User: The target is a lumazine-binding protein from Pseudomonadota: MSGTHNDPRFAAVIGVLGRYFDGLYLSDTAILREVFHPKAHYATATEGELLELDMERYFPIVDKRPSPASRGEARADRIVSIEFAGPVTALAKVQCAIGEKAFTDFLSLIFVDGRWQIIAKVFHYDIQQQG

The starting nanobody, numbered sequentially along the chain, is: EVQLQASGGGLVQPGGSLRLSCAASGITVSKYIMSWYRQAPGKQREVVATILTNGFTYYQDSVEGRFTISRDMAKNTVYLQMNSLKPEDTAVYFCNAVDPKNGEEFYWGQGTQVTVSS

Folding the sequences together gives this model.
């Protein structure tokens, strides 16, 4: 984990990212609703076309799939970096795995309503190779 | 009143080990995001290790594999085991607690000096 640090805001963002990882690992949208802003966007072009969702479209996808936890998958969560722009804006690069897909997420976070919240999830995934 | 009392610093030679302790009162360490930060002279304070409420840990790249954060629920204490110490680990180390639900609620302990020098 690397990036520009100072005082307690760094630990607060790590906490939000940890809940984000928990929400994905458990496929638990109650947890994800804790860390995503209601107006957040989800976007990827990994498969060649833009897929863009608001939270009302994204969360049902999570609810419908079997969780990594139910499949007994090992956690592969990693925080690569956290960078701040002023007191209320952060960018986190993180990694995790769901099934055979290895995700790299660029998460934009804002501090509003007394807490850090993800306002954008833009990502790419690779298919994991057996090593 | 919330208090975080950091201790265990000292002078060690390169390659040595130290264990820092952060005894908490007024909060329960398992309900807070607990971290160790350090600040070297002339540098910004930086996070070194964090343990989340669910027990998962995250480390700064420069210390991963050498430092271990842990907690003892019975003693309400957080530890930082520092192995294979290097001169660049020289800093004042601070314990920190952040409310996972309220990013504006946080607490700092006093620093404890760690000096790695031959």
């Amino acid at each position: 984990m690397s990036g520009t640090h100072n005082d307690p805001r760094f630990a607060a963002v790590i906490g939000v990212l940890g809940r984000y990882f928990d929400g994905l690992y458990l496929s638990d949208t109650a947890i994800l609703r804790e860390v995503f802003h209601p107006k957040a966007h989800y976007a990827t072009a990994t498969e060649g076309e833009l897929l863009e969702l608001d939270m009302e479209r994204y969360f049902p996808i999570v609810d419908k799939r079997p969780s990594p936890a139910s499949r007994g998958e090992a956690r592969a969560d990693r925080i690569v970096s956290i960078e701040f722009a002023g007191p209320v804006t952060a960018l986190a690069k993180v990694q995790c795995a769901i099934g055979e897909k290895a995700f790299t997420d660029f998460l934009s976070l804002i501090f509003v309503d007394g807490r850090w919240q993800i306002i954008a999830k833009v990502f790419h995934y690779d298919i994991q190779q057996q090593g | 009143e919330v208090q975080l009392q950091a201790s265990g610093g000292g002078l060690v030679q390169p390659g040595g080990s130290l264990r820092l302790s952060c005894a908490a009162s007024g909060i329960t360490v398992s309900k807070y995001i607990m971290s160790w930060y350090r600040q070297a002279p002339g540098k910004q304070r930086e996070v070194v290790a964090t343990i989340l409420t669910n027990g998962f840990t995250y480390y700064q790249d420069s210390v991963e594999g050498r430092f271990t954060i842990s907690r003892d629920m019975a003693k309400n204490t957080v530890y930082l085991q520092m192995n294979s110490l290097k001169p660049e680990d020289t800093a004042v180390y601070f314990c920190n607690a952040v409310d996972p639900k309220n990013g504006e609620e946080f607490y700092w302990g006093q620093g404890t000096q760690v000096t790695v020098s031959s």

Reply: Every structure and outcome here is a model's prediction, and none rests on a binding measurement.

User: What does L52I/F106Y do to the nanobody? L52 in CDR2 rests on the target's I14, and F106 in CDR3 on its P8.

Reply: The calculation strongly favors this candidate, which becomes the parent. I52 touches target G18 as well as I14, while Y106 keeps P8 and hydrogen-bonds to the backbone of target S2 and G3. Better fit against the helix and the added hydroxyl could each contribute.

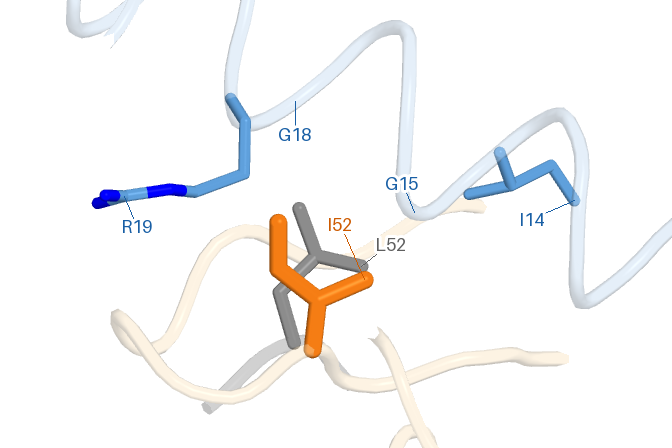
L52I beside target I14, G15, G18 and R19, with the old side chain gray, the new one orange and the target's residues blue. Only one of the repeated predictions is pictured each time, with dashes for its possible hydrogen bonds; only those that persist from model to model count as bonds in the text.

User: What about G103P/Y106R in CDR3? G103 makes a backbone hydrogen bond with target G114, and Y106 holds the contacts just described.

Reply: This is computed to be very unfavorable, and no reliable pose emerges. Proline lacks a backbone NH and constrains the loop, while arginine removes the ring against target P8. Either could be responsible.

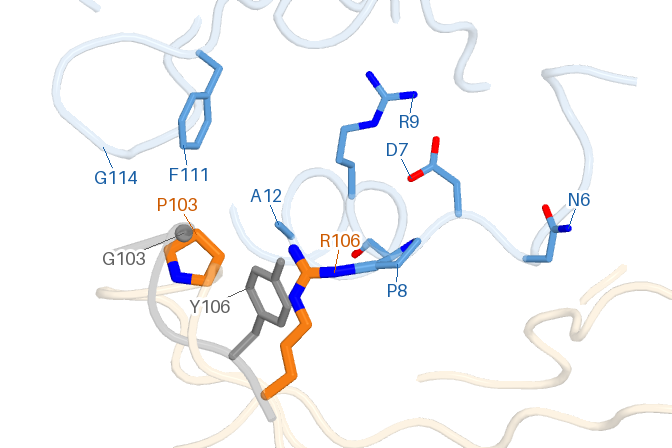
G103P/Y106R near target D7, P8, F111 and G114.

User: And I33Y/T50R? I33 in CDR1 contacts target A11 and G15, and T50 in CDR2 contacts target I14.

Reply: The pair is heavily disfavored, leaving the nanobody without a convincing placement. Both replacements are larger and may not fit against the target helix.

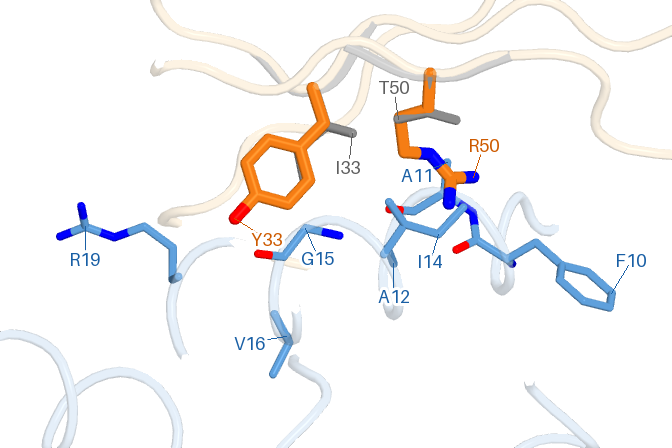
I33Y/T50R laid onto the parent's pose, near target A11, I14 and G15.

User: How does K101R/E104S fare? In CDR3, K101 only grazes target R115, while E104 lies against target F111 and G114.

Reply: It is strongly disfavored by the calculation, and the model cannot settle on a complex. Serine may be too short to cover F111, but its effect cannot be separated from the arginine's.

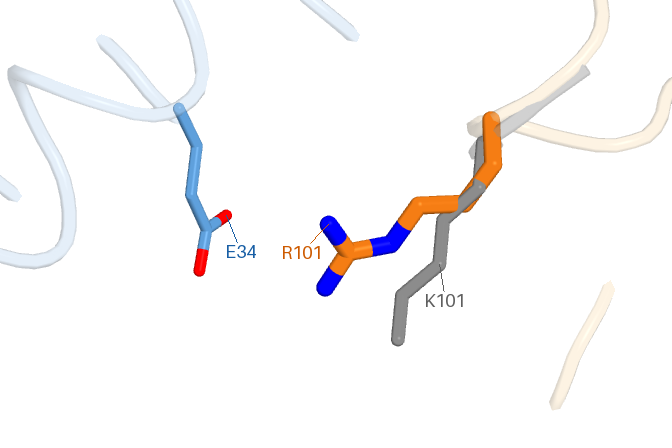
K101R with target E34.

User: Suppose E104L replaces that same glutamate, with no other substitution?

Reply: That is computed to be unfavorable. L104 retains target F111 but loses G114, while the nanobody's I52 picks up target G15. Matching a greasy side chain to an aromatic neighbor apparently is not enough here.

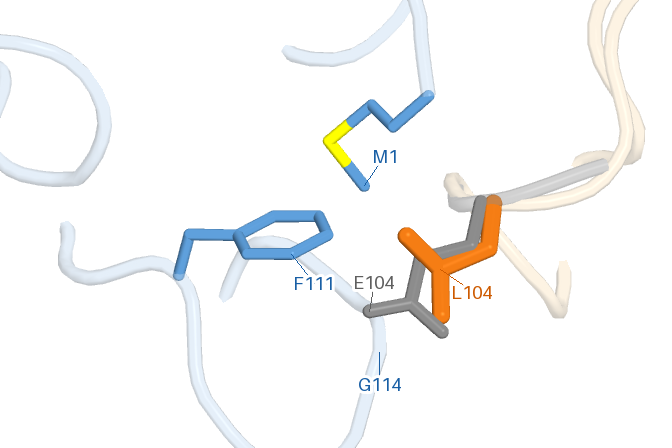
E104L near target M1, F111 and G114.

User: What happens with F56K? In the parent, this CDR2 ring sits against target G18, F21 and I79.

Reply: The calculation disfavors it. K56 forms a salt bridge with target D77, but the pose shifts, and framework W108 loses its hydrogen bond to the backbone of target N6. An exposed charge pair probably cannot replace a ring's packing.

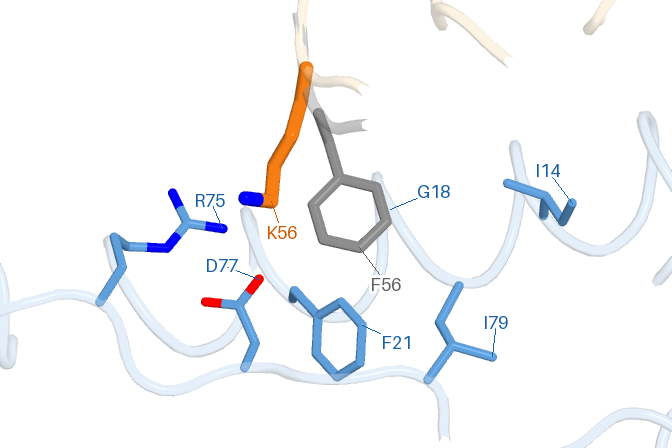
F56K among target G18, F21, D77 and I79.

User: What if E104M puts methionine against target F111 and G114?

Reply: The result is computed to be very unfavorable. Like leucine, M104 keeps F111 and gives up G114, and the bond between nanobody W108 and target N6 also goes. These modest changes do not fully explain so large a drop.

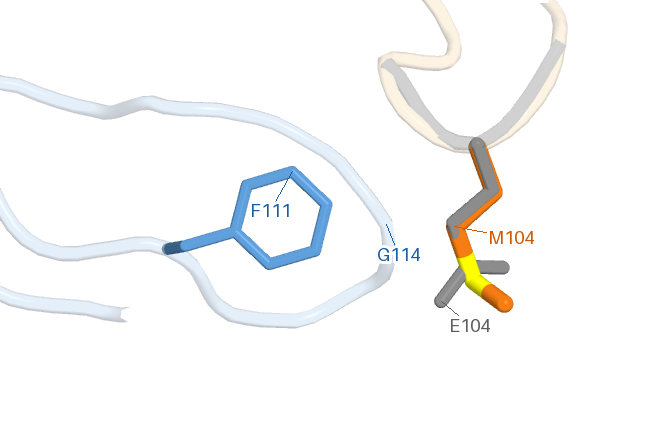
E104M beside target F111 and G114.

User: How about V98W? This CDR3 valine touches target P8 and A12.

Reply: Tryptophan is sharply disfavored, with no dependable pose. The space near the start of the target helix is probably too tight for it.

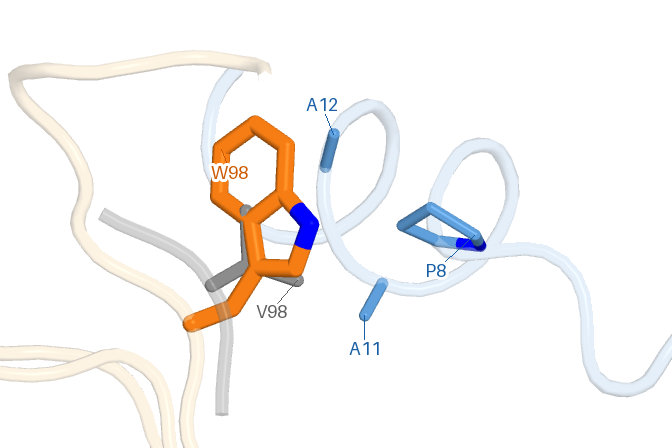
V98W near target P8, A11 and A12.

User: What comes of N96T/G103Q in CDR3? N96 contacts target P8, and G103 has only its backbone bond to target G114.

Reply: This candidate is favored by the calculation and becomes the parent. Q103 preserves that bond, lies against target A12, F111 and R115, and hydrogen-bonds to the backbone of target W116. T96 just brushes P8. Glutamine filling vacant space is a plausible explanation, though neither substitution is assessed alone.

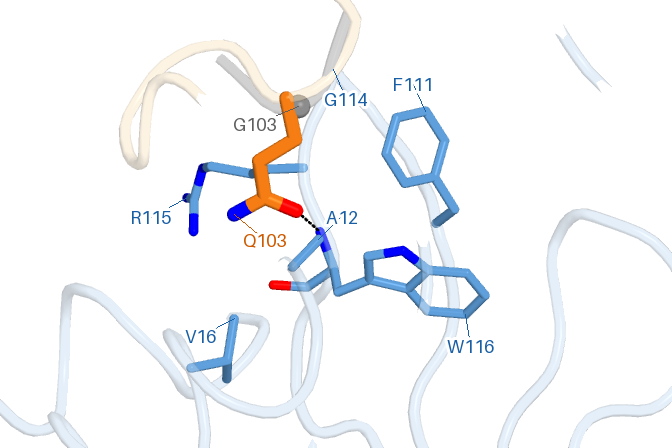
G103Q among target A12, F111, G114, R115 and W116.

User: And N54A/Y58A in CDR2? N54 hydrogen-bonds to target D22, and Y58 covers target I14 and I79.

Reply: Together they are computed to be unfavorable. Both alanines scarcely reach the target, and new backbone bonds from framework Y37 and D61 to target D7 and M1 do not compensate. The lost polar bond, the lost aromatic cover or both may account for it.

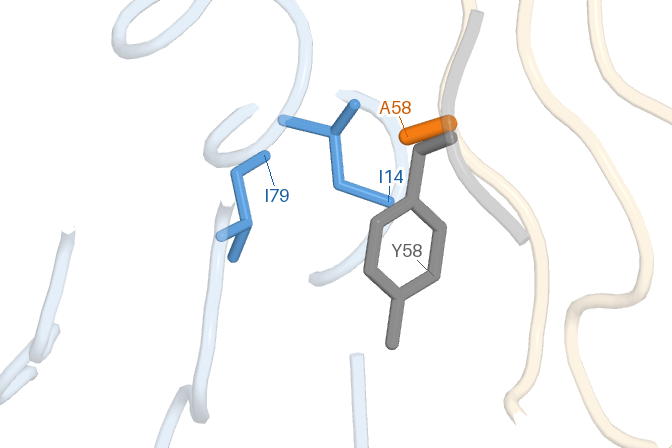
Y58A beside target I14 and I79.

User: Where does I33R/V98I lead? I33 meets target A11 and G15, and V98 now touches just target P8.

Reply: The calculation strongly disfavors it and finds no trustworthy pose. Arginine brings length and charge to a close nonpolar contact, and even isoleucine might crowd position 98, so the cause is ambiguous.

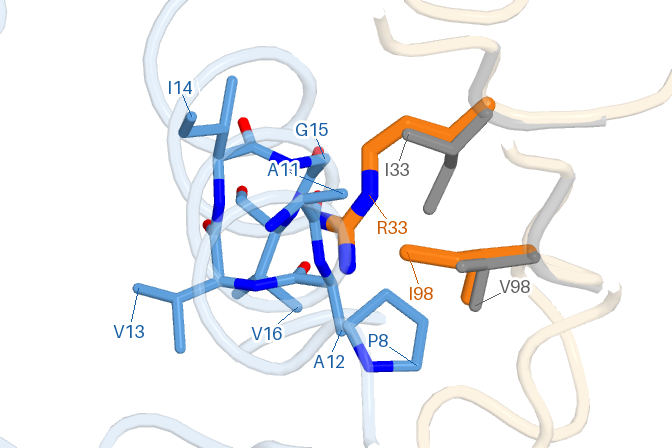
I33R/V98I laid onto the parent's pose, near target P8, A11, A12 and G15.

User: What about V98F, at that same contact with target P8?

Reply: It is computed to be highly unfavorable. F98 touches target A11 instead, while framework Y37 loses its packing on target P8 and A11, and framework V47 loses target I14. The ring seems to wedge the surfaces apart, consistent with the tryptophan result.

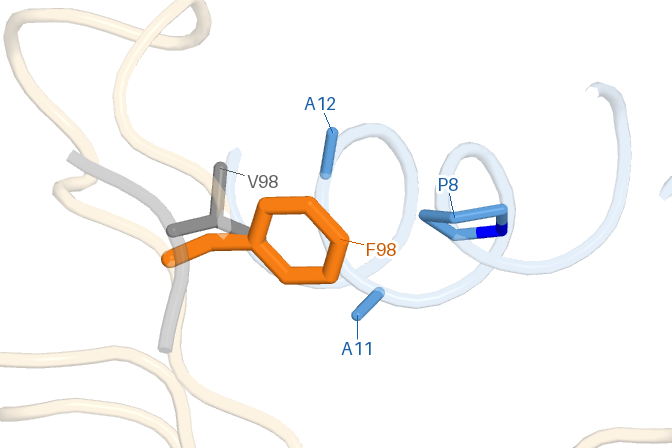
V98F near target P8, A11 and A12.

User: How does F56W compare, at the ring facing target G18, F21 and I79?

Reply: The calculation favors it, making it the new parent. W56 lies against target I14, G18 and F21 and hydrogen-bonds to D77, although nanobody I33 loses target A11. Unlike lysine, an indole can engage the aspartate while keeping aromatic packing, which likely explains the gain.

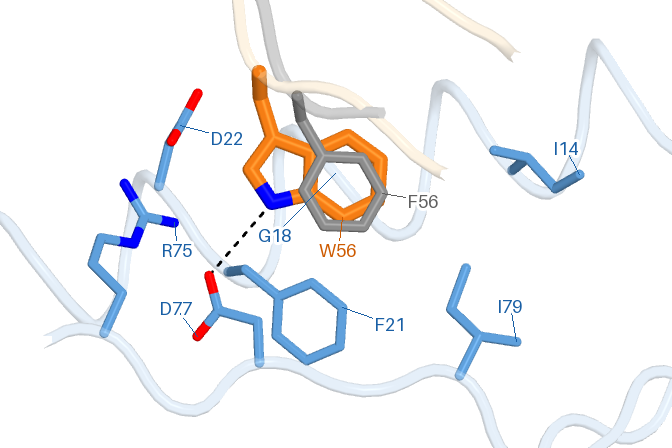
F56W among target I14, G18, F21, D77 and I79.

User: What does E104L/E105N do? E104 now touches only target F111, and its CDR3 neighbor E105 has no consistent partner.

Reply: The pair is computed to be about neutral, so the parent stays. L104 keeps F111, and N105 also makes no lasting contact. Neither negative charge appears essential in this parent.

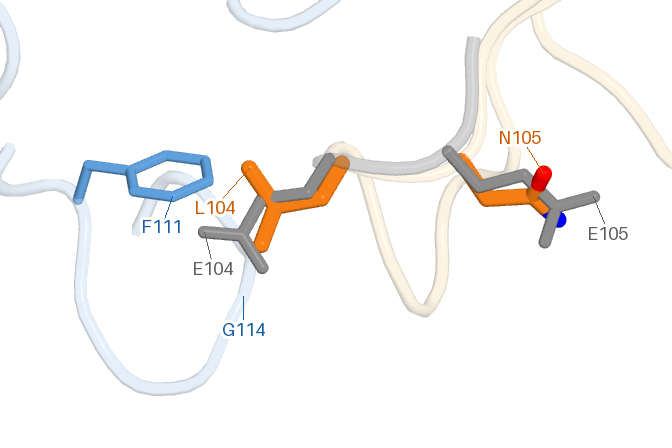
E104L/E105N near target F111 and G114.

User: And S35P? This serine at the end of CDR1 lightly brushes target A11.

Reply: Proline is strongly disfavored. It packs against A11, but nanobody Y37 loses its packing on target P8 and A11 and its hydrogen bond to the A11 backbone. Proline may distort the strand that positions Y37.

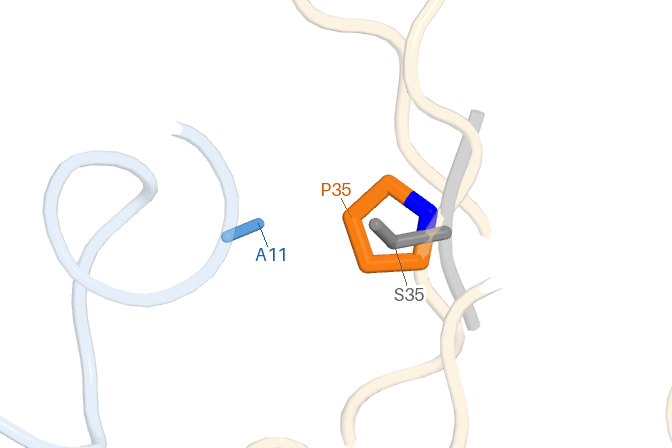
S35P beside target A11.

User: What does E104L alone do to this parent's contact with target F111?

Reply: The calculation neither favors nor disfavors it, and it is not carried forward. L104 touches target F111 and G114 with no net benefit. The same substitution is disfavored in the earlier parent, so its effect seems to depend on the surrounding residues.

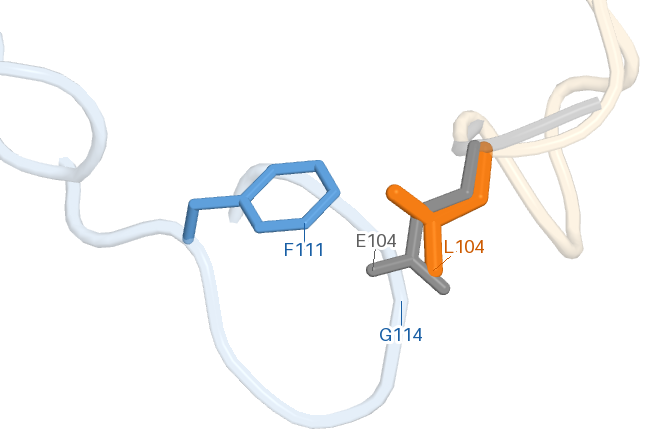
E104L beside target F111 and G114.

User: What about P100W/Q103M in CDR3? P100 skims target R115, while Q103 packs on target A12, F111 and R115 and bonds to the backbone of G114 and W116.

Reply: This candidate is computed to be very unfavorable. W100 reaches target V16, R19, E34 and V35. M103 keeps the G114 bond but cannot reproduce glutamine's bond to W116, and nanobody W56 loses its bond to target D77. The added nonpolar contact probably fails to repay the lost polar bonds, though either substitution could be the cause.

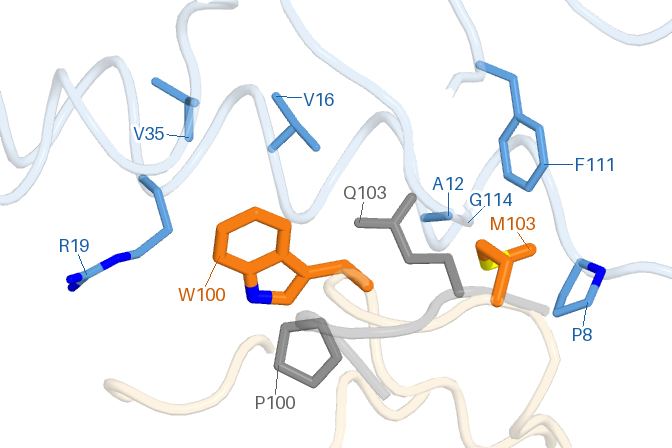
P100W/Q103M among target A12, V16, R19, F111 and G114.

User: Which design comes out best overall?

Reply: The one carrying L52I/F56W/N96T/G103Q/F106Y. It is strongly favored over the start, and its predicted interface is confident: EVQLQASGGGLVQPGGSLRLSCAASGITVSKYIMSWYRQAPGKQREVVATIITNGWTYYQDSVEGRFTISRDMAKNTVYLQMNSLKPEDTAVYFCTAVDPKNQEEYYWGQGTQVTVSS

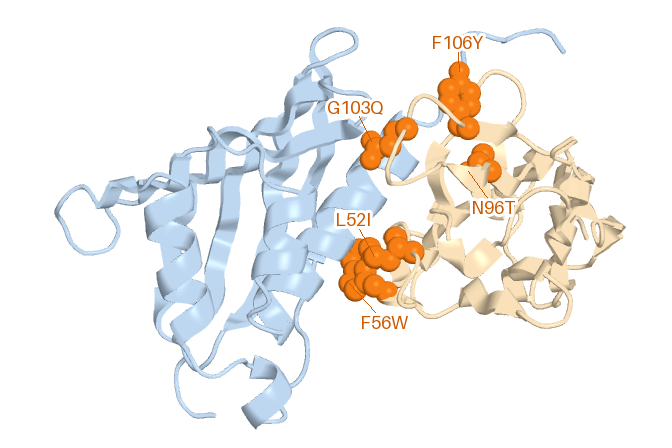
The final complex, with the target pale blue, the nanobody pale orange and the side chains that differ from the start as orange spheres.

User: So what does this target want from a binder?

Reply: The predictions favor compact side chains against the target helix around I14, G15 and G18, supplied by nanobody I33, V47, T50 and I52. Beside these, they favor aromatics, with W56 covering target F21 and bonding to D77, and Y58 covering target I14 and I79. Nanobody N54 adds a hydrogen bond to target D22, and D61 a salt bridge to target R78.

Near the target's N-terminus, P8 is surrounded by the nanobody's aromatic Y37, Y106 and W108 and its small V98. In the favored design, Q103 packs on target F111 and bonds to the backbone of G114 and W116. At nanobody position 104, no replacement tried improves on glutamate.

The predictions argue against large rings at nanobody position 98, proline at 35, and trading the aromatic at 56 for lysine. From paired substitutions only, they also caution against bulk at 33 and 50, trimming 54 and 58 to alanine, and proline or methionine at 103.